Substitutions in a minibinder against N-(5'-phosphoribosyl)anthranilate isomerase

The target is N-(5'-phosphoribosyl)anthranilate isomerase from Roseobacteraceae, or possibly one domain of it.

Target sequence: MQLDFDRPRAADLSSPEIWLKTLFSSKAARDGKIIRRSLRDIRRYCGLEAFLAEVNRRGYRAFENSGQVIIFCNHAPIRRVSETANRP

Starting binder sequence: PSLSDLSPDEQEDINNFVAVPLASILKAGRVSREELLRRVMRLTFEVGRSLGMEELFSPEMEPVVREAVTMAIDEAERRAAAGEGPAAAEEESQ

The predicted pose of the binder on its target:
């Protein structure tokens, strides 16, 4: 049996860093578009803490709605264009 | 099917998805070219499918993805032979 020290395992090679880098390497992300991922997949493949740290590192904003996370892969201002529920 | 038969967007996605596992495996240590190919293929499919890219990373697409992985490995070897190691590229600003 080969030695187990320092040899990468498949799980190590699919670490949160790789998953997140690959997610943001897509054409949609590179083009600064909006992408969506389920909160379940984020928790499963990278964990919420690592995901939020990477989003913050990139200066993107991300919002959760009904189990889906919406990621704005750009730095442009986000403005609400609909009326708020508590408008006077 | 060939990589060049895909749309430009699909080619870009495959190439970008391949590049991340390749860089990670090379950073972790040296392996033979055969082992590198095997590991990059496995990881690329695993991550690509987990990101919902199941049509691009299906069993039918294996030859196409393998073409992209082979090209990426060849490029990495060319850069190493020319003294342009991948680690320097990661740190370069501009």
């Amino acid at each position: 049996m080969q030695l187990d020290f320092d040899r990468p395992r498949a799980a190590d090679l699919s670490s949160p860093e790789i998953w997140l880098k690959t997610l943001f390497s897509s054409k949609a992300a590179r083009d600064g578009k909006i992408i969506r991922r389920s909160l379940r997949d984020i928790r499963r493949y990278c964990g919420l803490e690592a995901f939020l740290a990477e989003v913050n590192r990139r200066g993107y904003r991300a919002f959760e709605n009904s189990g889906q996370v919406i990621i704005f892969c750009n730095h442009a201002p986000i403005r609400r264009v609909s009326e708020t529920a508590n408008r006077p | 099917p060939s990589l060049s038969d895909l749309s430009p967007d699909e080619q870009e996605d495959i190439n970008n998805f391949v590049a991340v596992p390749l860089a990670s495996i090379l950073k972790a240590g040296r392996v033979s070219r055969e082992e590198l190919l095997r590991r990059v293929m496995r990881l690329t499919f695993e991550v690509g499918r987990s990101l919902g890219m199941e049509e691009l990373f299906s069993p039918e697409m294996e030859p196409v993805v393998r073409e992209a992985v082979t090209m990426a490995i060849d490029e990495a070897e060319r850069r190493a032979a020319a003294g342009e190691g991948p680690a320097a590229a990661e740190e370069e600003s501009q």

All structures and binding outcomes described here are computed, and none has been measured.

The first mutant of the binder has leucine in place of Pro1, phenylalanine in place of Glu46 and methionine in place of Val47. Pro1 makes no lasting contact, Glu46 grazes the target's Ser14, and Val47 rests on the target's Trp19 and Thr22. Predicted binding falls sharply, and the starting design remains the current lead. No reliable complex emerges, so the cause cannot be traced.

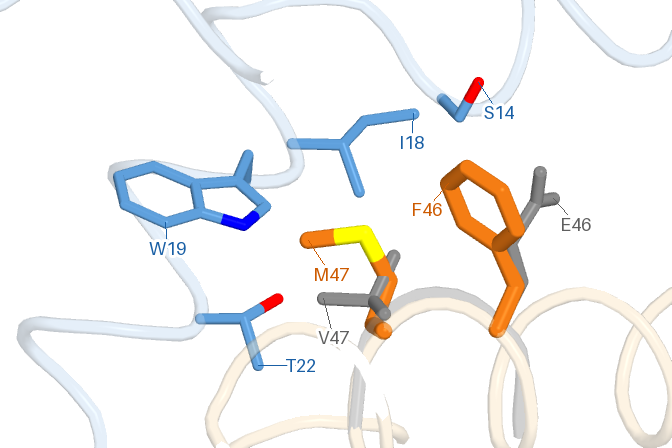
Binder Phe46 and Met47 with target Ser14, Ile18, Trp19 and Thr22, showing old side chains in gray, new ones in orange and target residues in blue. Here and below, any dashes link polar atoms that lie close in one sampled model; a bond that most other predictions lack is treated as absent in the text.

Tyrosine in place of Phe17, which lies against the target's Thr22 and Ser26, is paired with leucine in place of Pro21, which has no steady partner. This mutant is predicted to bind more avidly and becomes the current lead. Tyr17 keeps the same partners and Leu21 brushes the target's Ile18 and Thr22. The binder shifts, so that its Asp13 gains the target's Ser26 and its Val47 leaves the target's Trp19. Removing a proline may regularize the first helix, although neither substitution is tested alone.

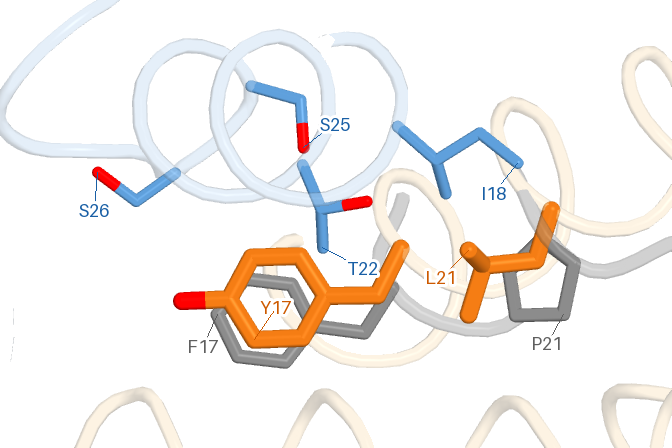
Binder Tyr17 and Leu21 with target Ile18, Thr22, Ser25 and Ser26.

Next come aspartate in place of Ser24 and methionine in place of both Leu43 and Leu51. On the target, Ser24 touches Ile18, Leu43 touches Ser14, and Leu51 covers Trp19, Thr22 and Leu23 while its backbone hydrogen-bonds to Arg37. The set is predicted to destabilize binding and is dropped. These contacts survive a shift in pose, and Met51 also leans on the target's Arg37. A charge beside a nonpolar isoleucine, or the flexibility of the methionines, may be the cost.

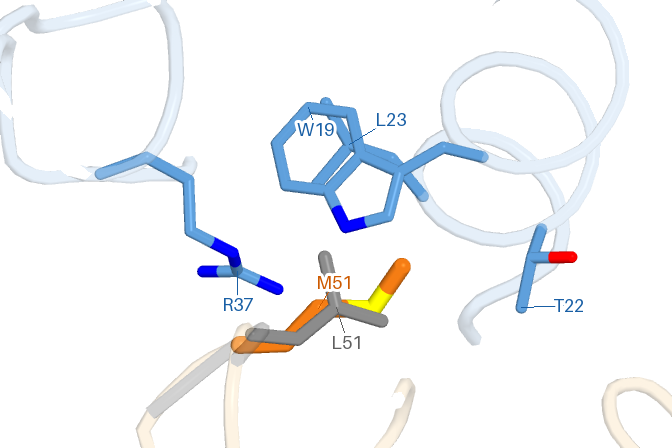
Binder Met51 with target Trp19, Thr22, Leu23 and Arg37.

Another mutant combines leucine in place of the noncontacting Pro1 with methionine in place of Val47, which now touches only the target's Thr22. Computed binding is far below that of the current lead, which stands. The binder again has no dependable placement, and either substitution could be responsible.

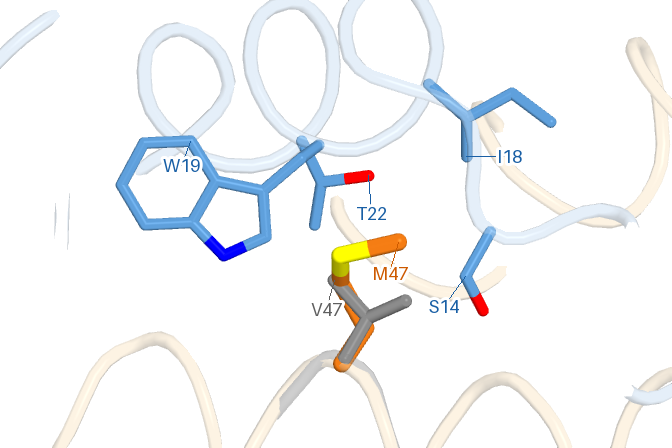
Binder Met47 with target Ser14, Ile18, Trp19 and Thr22.

Glycine in place of Ala23 accompanies phenylalanine in place of Glu46 and methionine in place of Val47. Ala23 has no steady partner, Glu46 skims the target's Ala11, and Val47 meets the target's Thr22. The mutant is expected to bind more tightly, and all three substitutions enter the current lead. In a shifted pose, Phe46 sits against the target's Ala10, Ala11, Ser14 and Tyr45, and Met47 reaches its Ser14, Ile18 and Trp19. Gly23 makes no contact, and binder Glu12 loses a salt bridge to target Arg30. Greater nonpolar burial along the binder's second helix plausibly outweighs that loss. The earlier setbacks with Met47 may therefore reflect Leu1 or the different surrounding sequence.

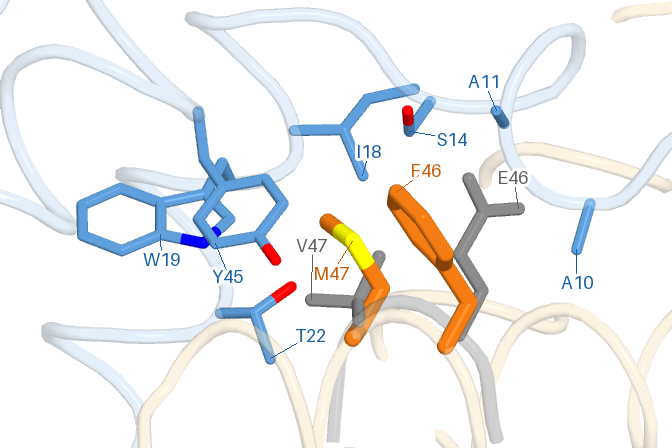
Binder Phe46 and Met47 with target Ala10, Ala11, Ser14, Ile18, Trp19, Thr22 and Tyr45.

Isoleucine in place of Tyr17, which contacts the target's Thr22 and Ser26, comes with glutamine in place of the binder's Arg30, a loop residue without a partner. The prediction is strongly destabilizing, and the pair is discarded. No credible complex forms in the model, perhaps because isoleucine cannot reproduce the broad face of an aromatic ring.

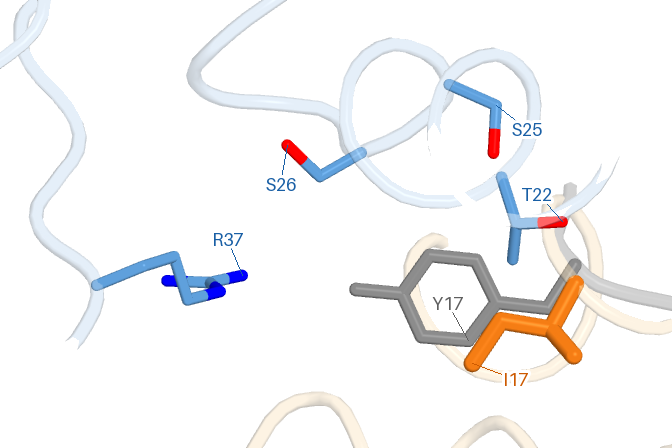
Binder Ile17 with target Thr22, Ser25, Ser26 and Arg37.

Aspartate in place of Glu12 and valine in place of Leu51 shorten two side chains. Glu12 forms a salt bridge with the target's Lys27, and Leu51 covers the target's Trp19, Thr22 and Leu23. Modelled binding drops steeply, leaving the current lead unchanged. The pose is unresolved, but both replacements may fall short of their partners despite conserving the chemistry.

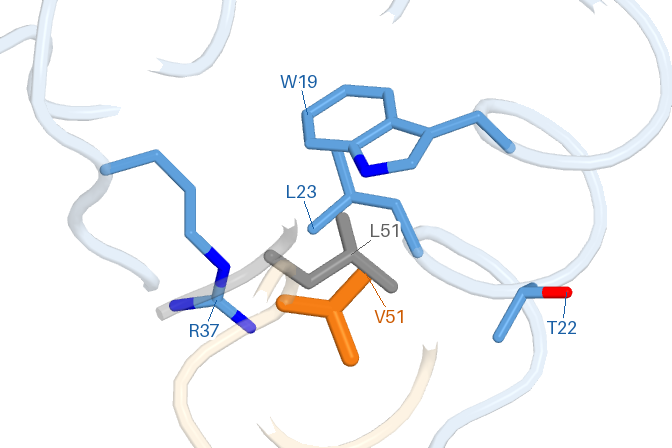
Binder Val51 with target Trp19, Thr22, Leu23 and Arg37.

Glutamate in place of Met53, in a loop, is combined with isoleucine in place of Val69, in the third helix. Neither original residue holds a contact with the target. This mutant is predicted to bind more strongly and takes over as the current lead. Glu53 forms a salt bridge with the target's Arg37, and binder Arg42 gains a hydrogen bond to the backbone of target Pro8. The charge pair is the most evident explanation, though Ile69, still without a target contact, could contribute through the fold.

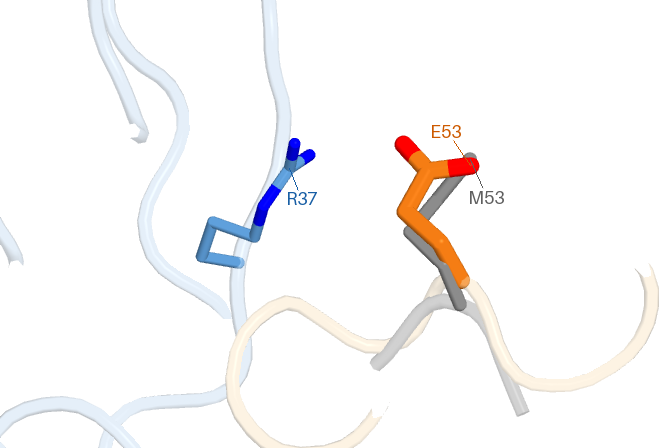
Binder Glu53 with target Arg37.

The following mutant has glutamine in place of Glu12, valine in place of Met47 and asparagine in place of Leu51. On the target, Glu12 pairs with Lys27, while Met47 and Leu51 both touch Trp19 and nearby residues. The computed effect is severely destabilizing, and the set is rejected. No trustworthy pose is found, possibly because a charge pair and nonpolar cover are removed together.

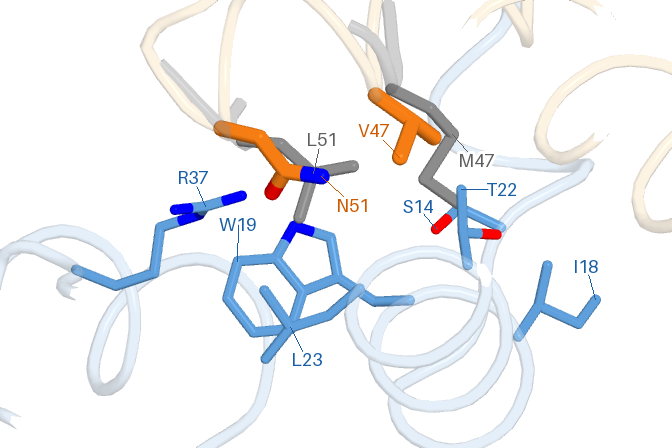
Binder Val47 and Asn51 with target Ser14, Ile18, Trp19, Thr22, Leu23 and Arg37.

Lysine is placed at two sites, in place of Glu12, the partner of target Lys27, and in place of Leu21, which lightly touches target Ile18 and Thr22. Predicted binding is far down, and the current lead is kept. The model gives no firm placement. Lys12 might repel the target's lysine, and Lys21 would put a charge near nonpolar surface.

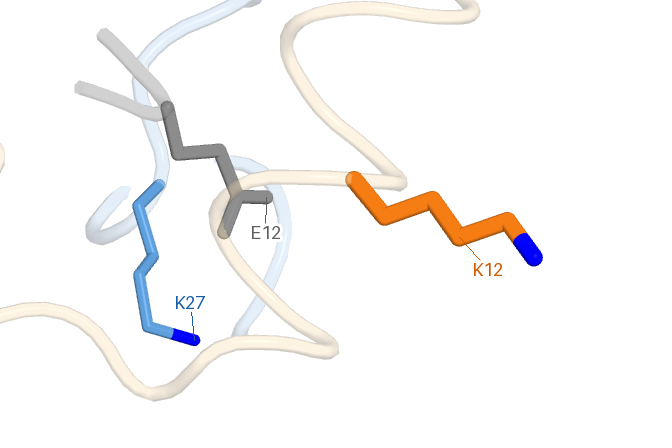
Binder Lys12 with target Lys27.

Tryptophan in place of Met47 and tyrosine in place of Leu51 alter the two aliphatic residues that lie against the target's Trp19. The mutant is expected to bind much less avidly and is set aside. With no well-defined complex to inspect, crowding by the large, rigid rings is only a plausible explanation.

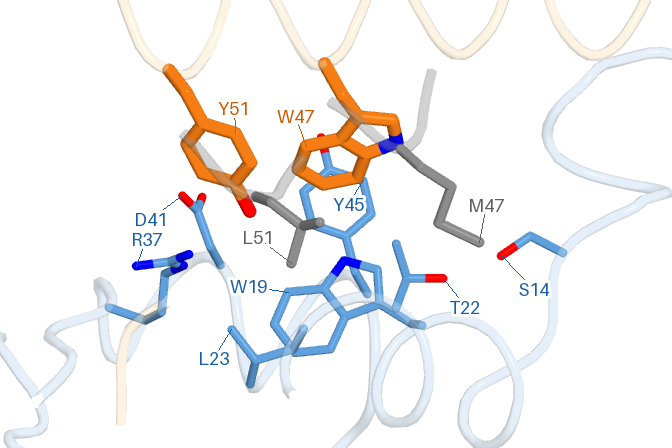
Binder Trp47 and Tyr51 with target Ser14, Trp19, Thr22, Leu23, Arg37, Asp41 and Tyr45.

Isoleucine in place of Val20, which rests on the target's Lys21, is tested with glutamine in place of Glu53, the partner of the target's Arg37. The pair is predicted to be highly destabilizing and is not retained. No pose is established. Glutamine cannot form the salt bridge, but earlier leads dock with uncharged Met53, so extra bulk at position 20 may also matter.

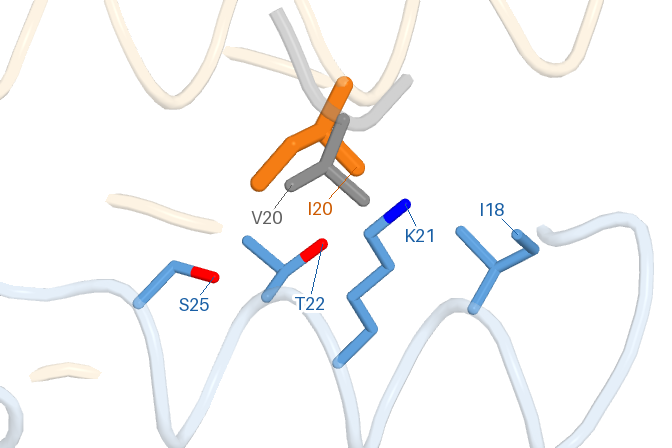
Binder Ile20 with target Ile18, Lys21, Thr22 and Ser25.

A further mutant carries serine in place of Val20, leucine in place of Phe46 and isoleucine in place of Ser50. On the target, Val20 touches Lys21, Phe46 spans Ala10, Ala11, Ser14 and Tyr45, and Ser50 hydrogen-bonds to Trp19 and touches Tyr45. Computed binding declines greatly, so the current lead stays. The binder's position is uncertain, and the loss of the Ser50 hydroxyl or of packing at the other two sites could be responsible.

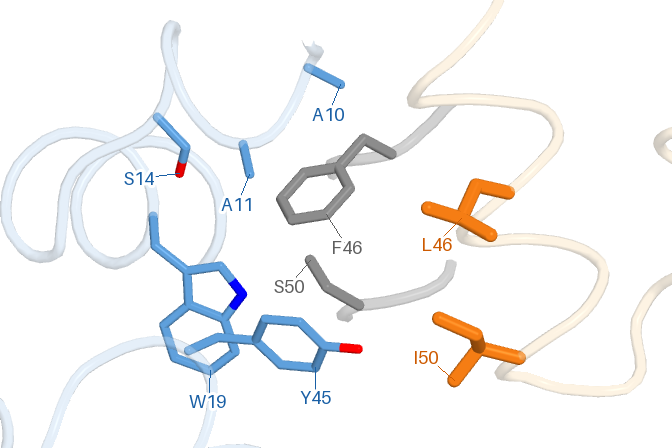
Binder Leu46 and Ile50 with target Ala10, Ala11, Ser14, Trp19 and Tyr45.

Histidine in place of Leu21, at the edge of the target's Ile18 and Thr22, joins alanine in place of Ser50, which hydrogen-bonds to the target's Trp19. This mutant is expected to bind far more weakly and is dropped. It yields no convincing complex. Alanine is small but has no hydroxyl, suggesting that the hydrogen bond matters, although His21 may share the blame.

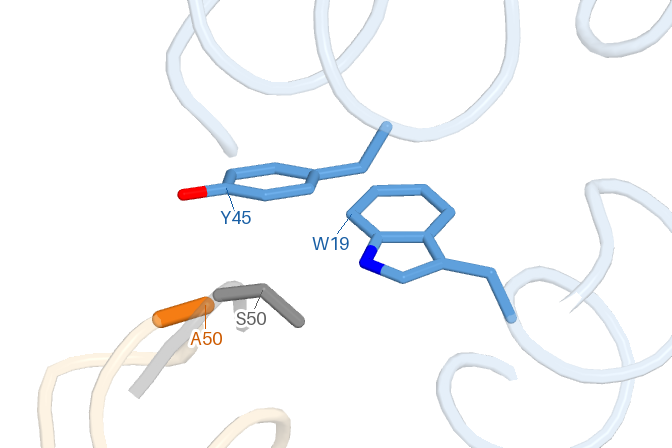
Binder Ala50 with target Trp19 and Tyr45.

Phenylalanine in place of Tyr17 comes with lysine in place of Arg38 and phenylalanine in place of Leu43. On the target, Tyr17 meets Thr22 and Ser26, Arg38 lies against the like-charged Arg7, and Leu43 contacts Leu13 and Ser14. The modelled effect is strongly destabilizing, and none is kept. No stable placement is identified. Since the starting design docks with Phe17 and lysine preserves the charge, the bulk of Phe43 is a reasonable suspect.

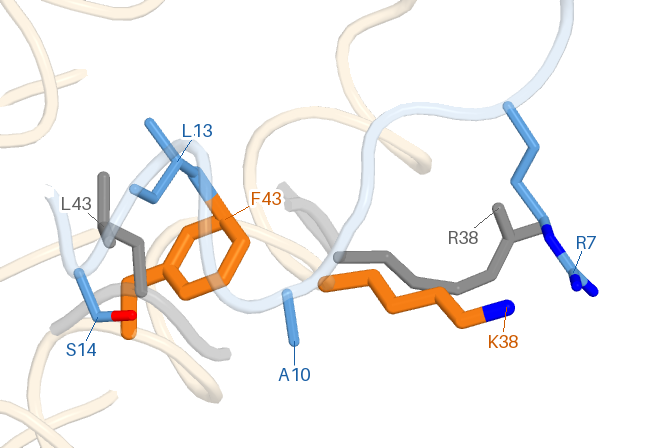
Binder Lys38 and Phe43 with target Arg7, Ala10, Leu13 and Ser14.

Aspartate in place of Asn16, which touches the target's Ser25 and hydrogen-bonds to its backbone, is paired with tryptophan in place of Arg38, next to the target's Arg7. Predicted binding is much lower, and the current lead holds. The binder shifts, with Asp16 forming a salt bridge to target Arg30 and Trp38 resting on target Arg7. The hydrogen bonds from binder residues 16 and 42 to the target's backbone disappear, and they may be worth more than the better charge matching.

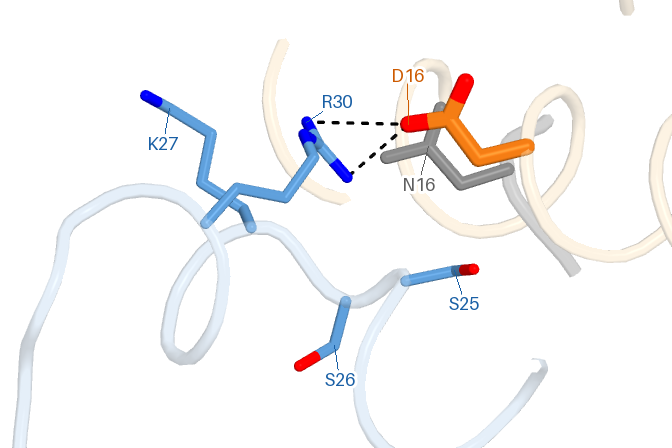
Binder Asp16 with target Ser25, Ser26, Lys27 and Arg30.

Asparagine in place of Ser24, tyrosine in place of Arg39 and isoleucine in place of Glu53 are introduced together. On the target, Ser24 touches Ile18, Arg39 lies along Pro8 and Leu13, and Glu53 pairs with Arg37. The mutant is expected to bind far less well and is discarded. Isoleucine cannot keep the salt bridge, but without a reliable pose the contributions cannot be separated.

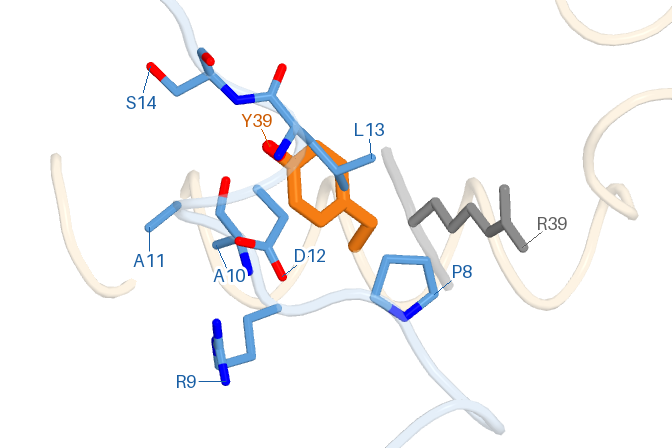
Binder Tyr39 with target Pro8, Arg9, Ala10, Ala11, Asp12, Leu13 and Ser14.

Lysine in place of Glu35, which grazes the target's Asp6 and Pro8, accompanies threonine in place of Ser50, which contacts the target's Trp19 and Tyr45. The pair is predicted to destabilize binding and is not adopted. Lys35 has no steady partner, while Thr50 retains both the hydrogen bond and the packing. The contacts do not clearly explain the decline.

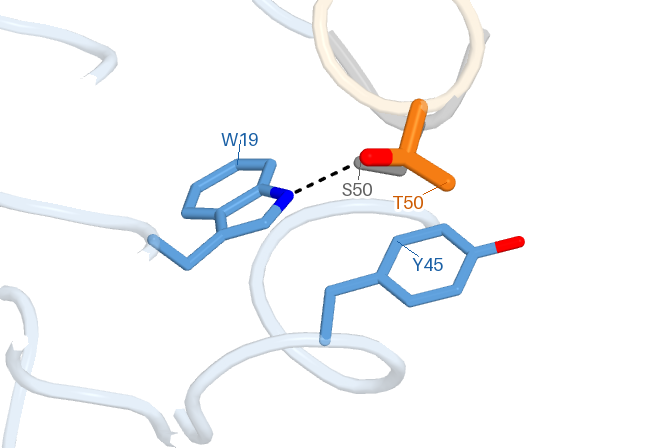
Binder Thr50 with target Trp19 and Tyr45.

The best design overall is the current lead, which carries Tyr17, Leu21, Gly23, Phe46, Met47, Glu53 and Ile69. It is predicted to bind far better than the starting design, with a confidently modelled interface.

Final binder sequence: PSLSDLSPDEQEDINNYVAVLLGSILKAGRVSREELLRRVMRLTFFMGRSLGEEELFSPEMEPVVREAITMAIDEAERRAAAGEGPAAAEEESQ

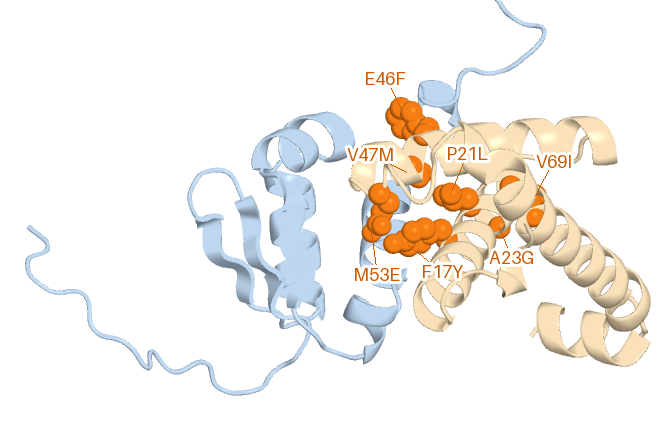
The whole final complex, with the target in pale blue, the binder in pale orange and side chains that differ from the start as orange spheres.

The predictions favor a binder that covers the target's surface around Trp19 with closely fitted side chains, although every preference is inferred from combined substitutions. On the binder's second helix, these are phenylalanine at 46, methionine at 47 and leucine at 43 and 51, with serine at 50 to hydrogen-bond to that tryptophan. The first helix is best served by an aromatic residue at 17, leucine at 21 and compact residues at 20 and 24. Around this core, the models favor glutamates at 12 and 53 facing the target's Lys27 and Arg37, and hydrogen bonds to the target's backbone from binder Asp13, Asn16 and Arg42. They disfavor combinations that remove those acidic charges or the hydroxyl at 50, replace Leu51, put large rings at 43 or 47, or trade backbone hydrogen bonds for a new salt bridge.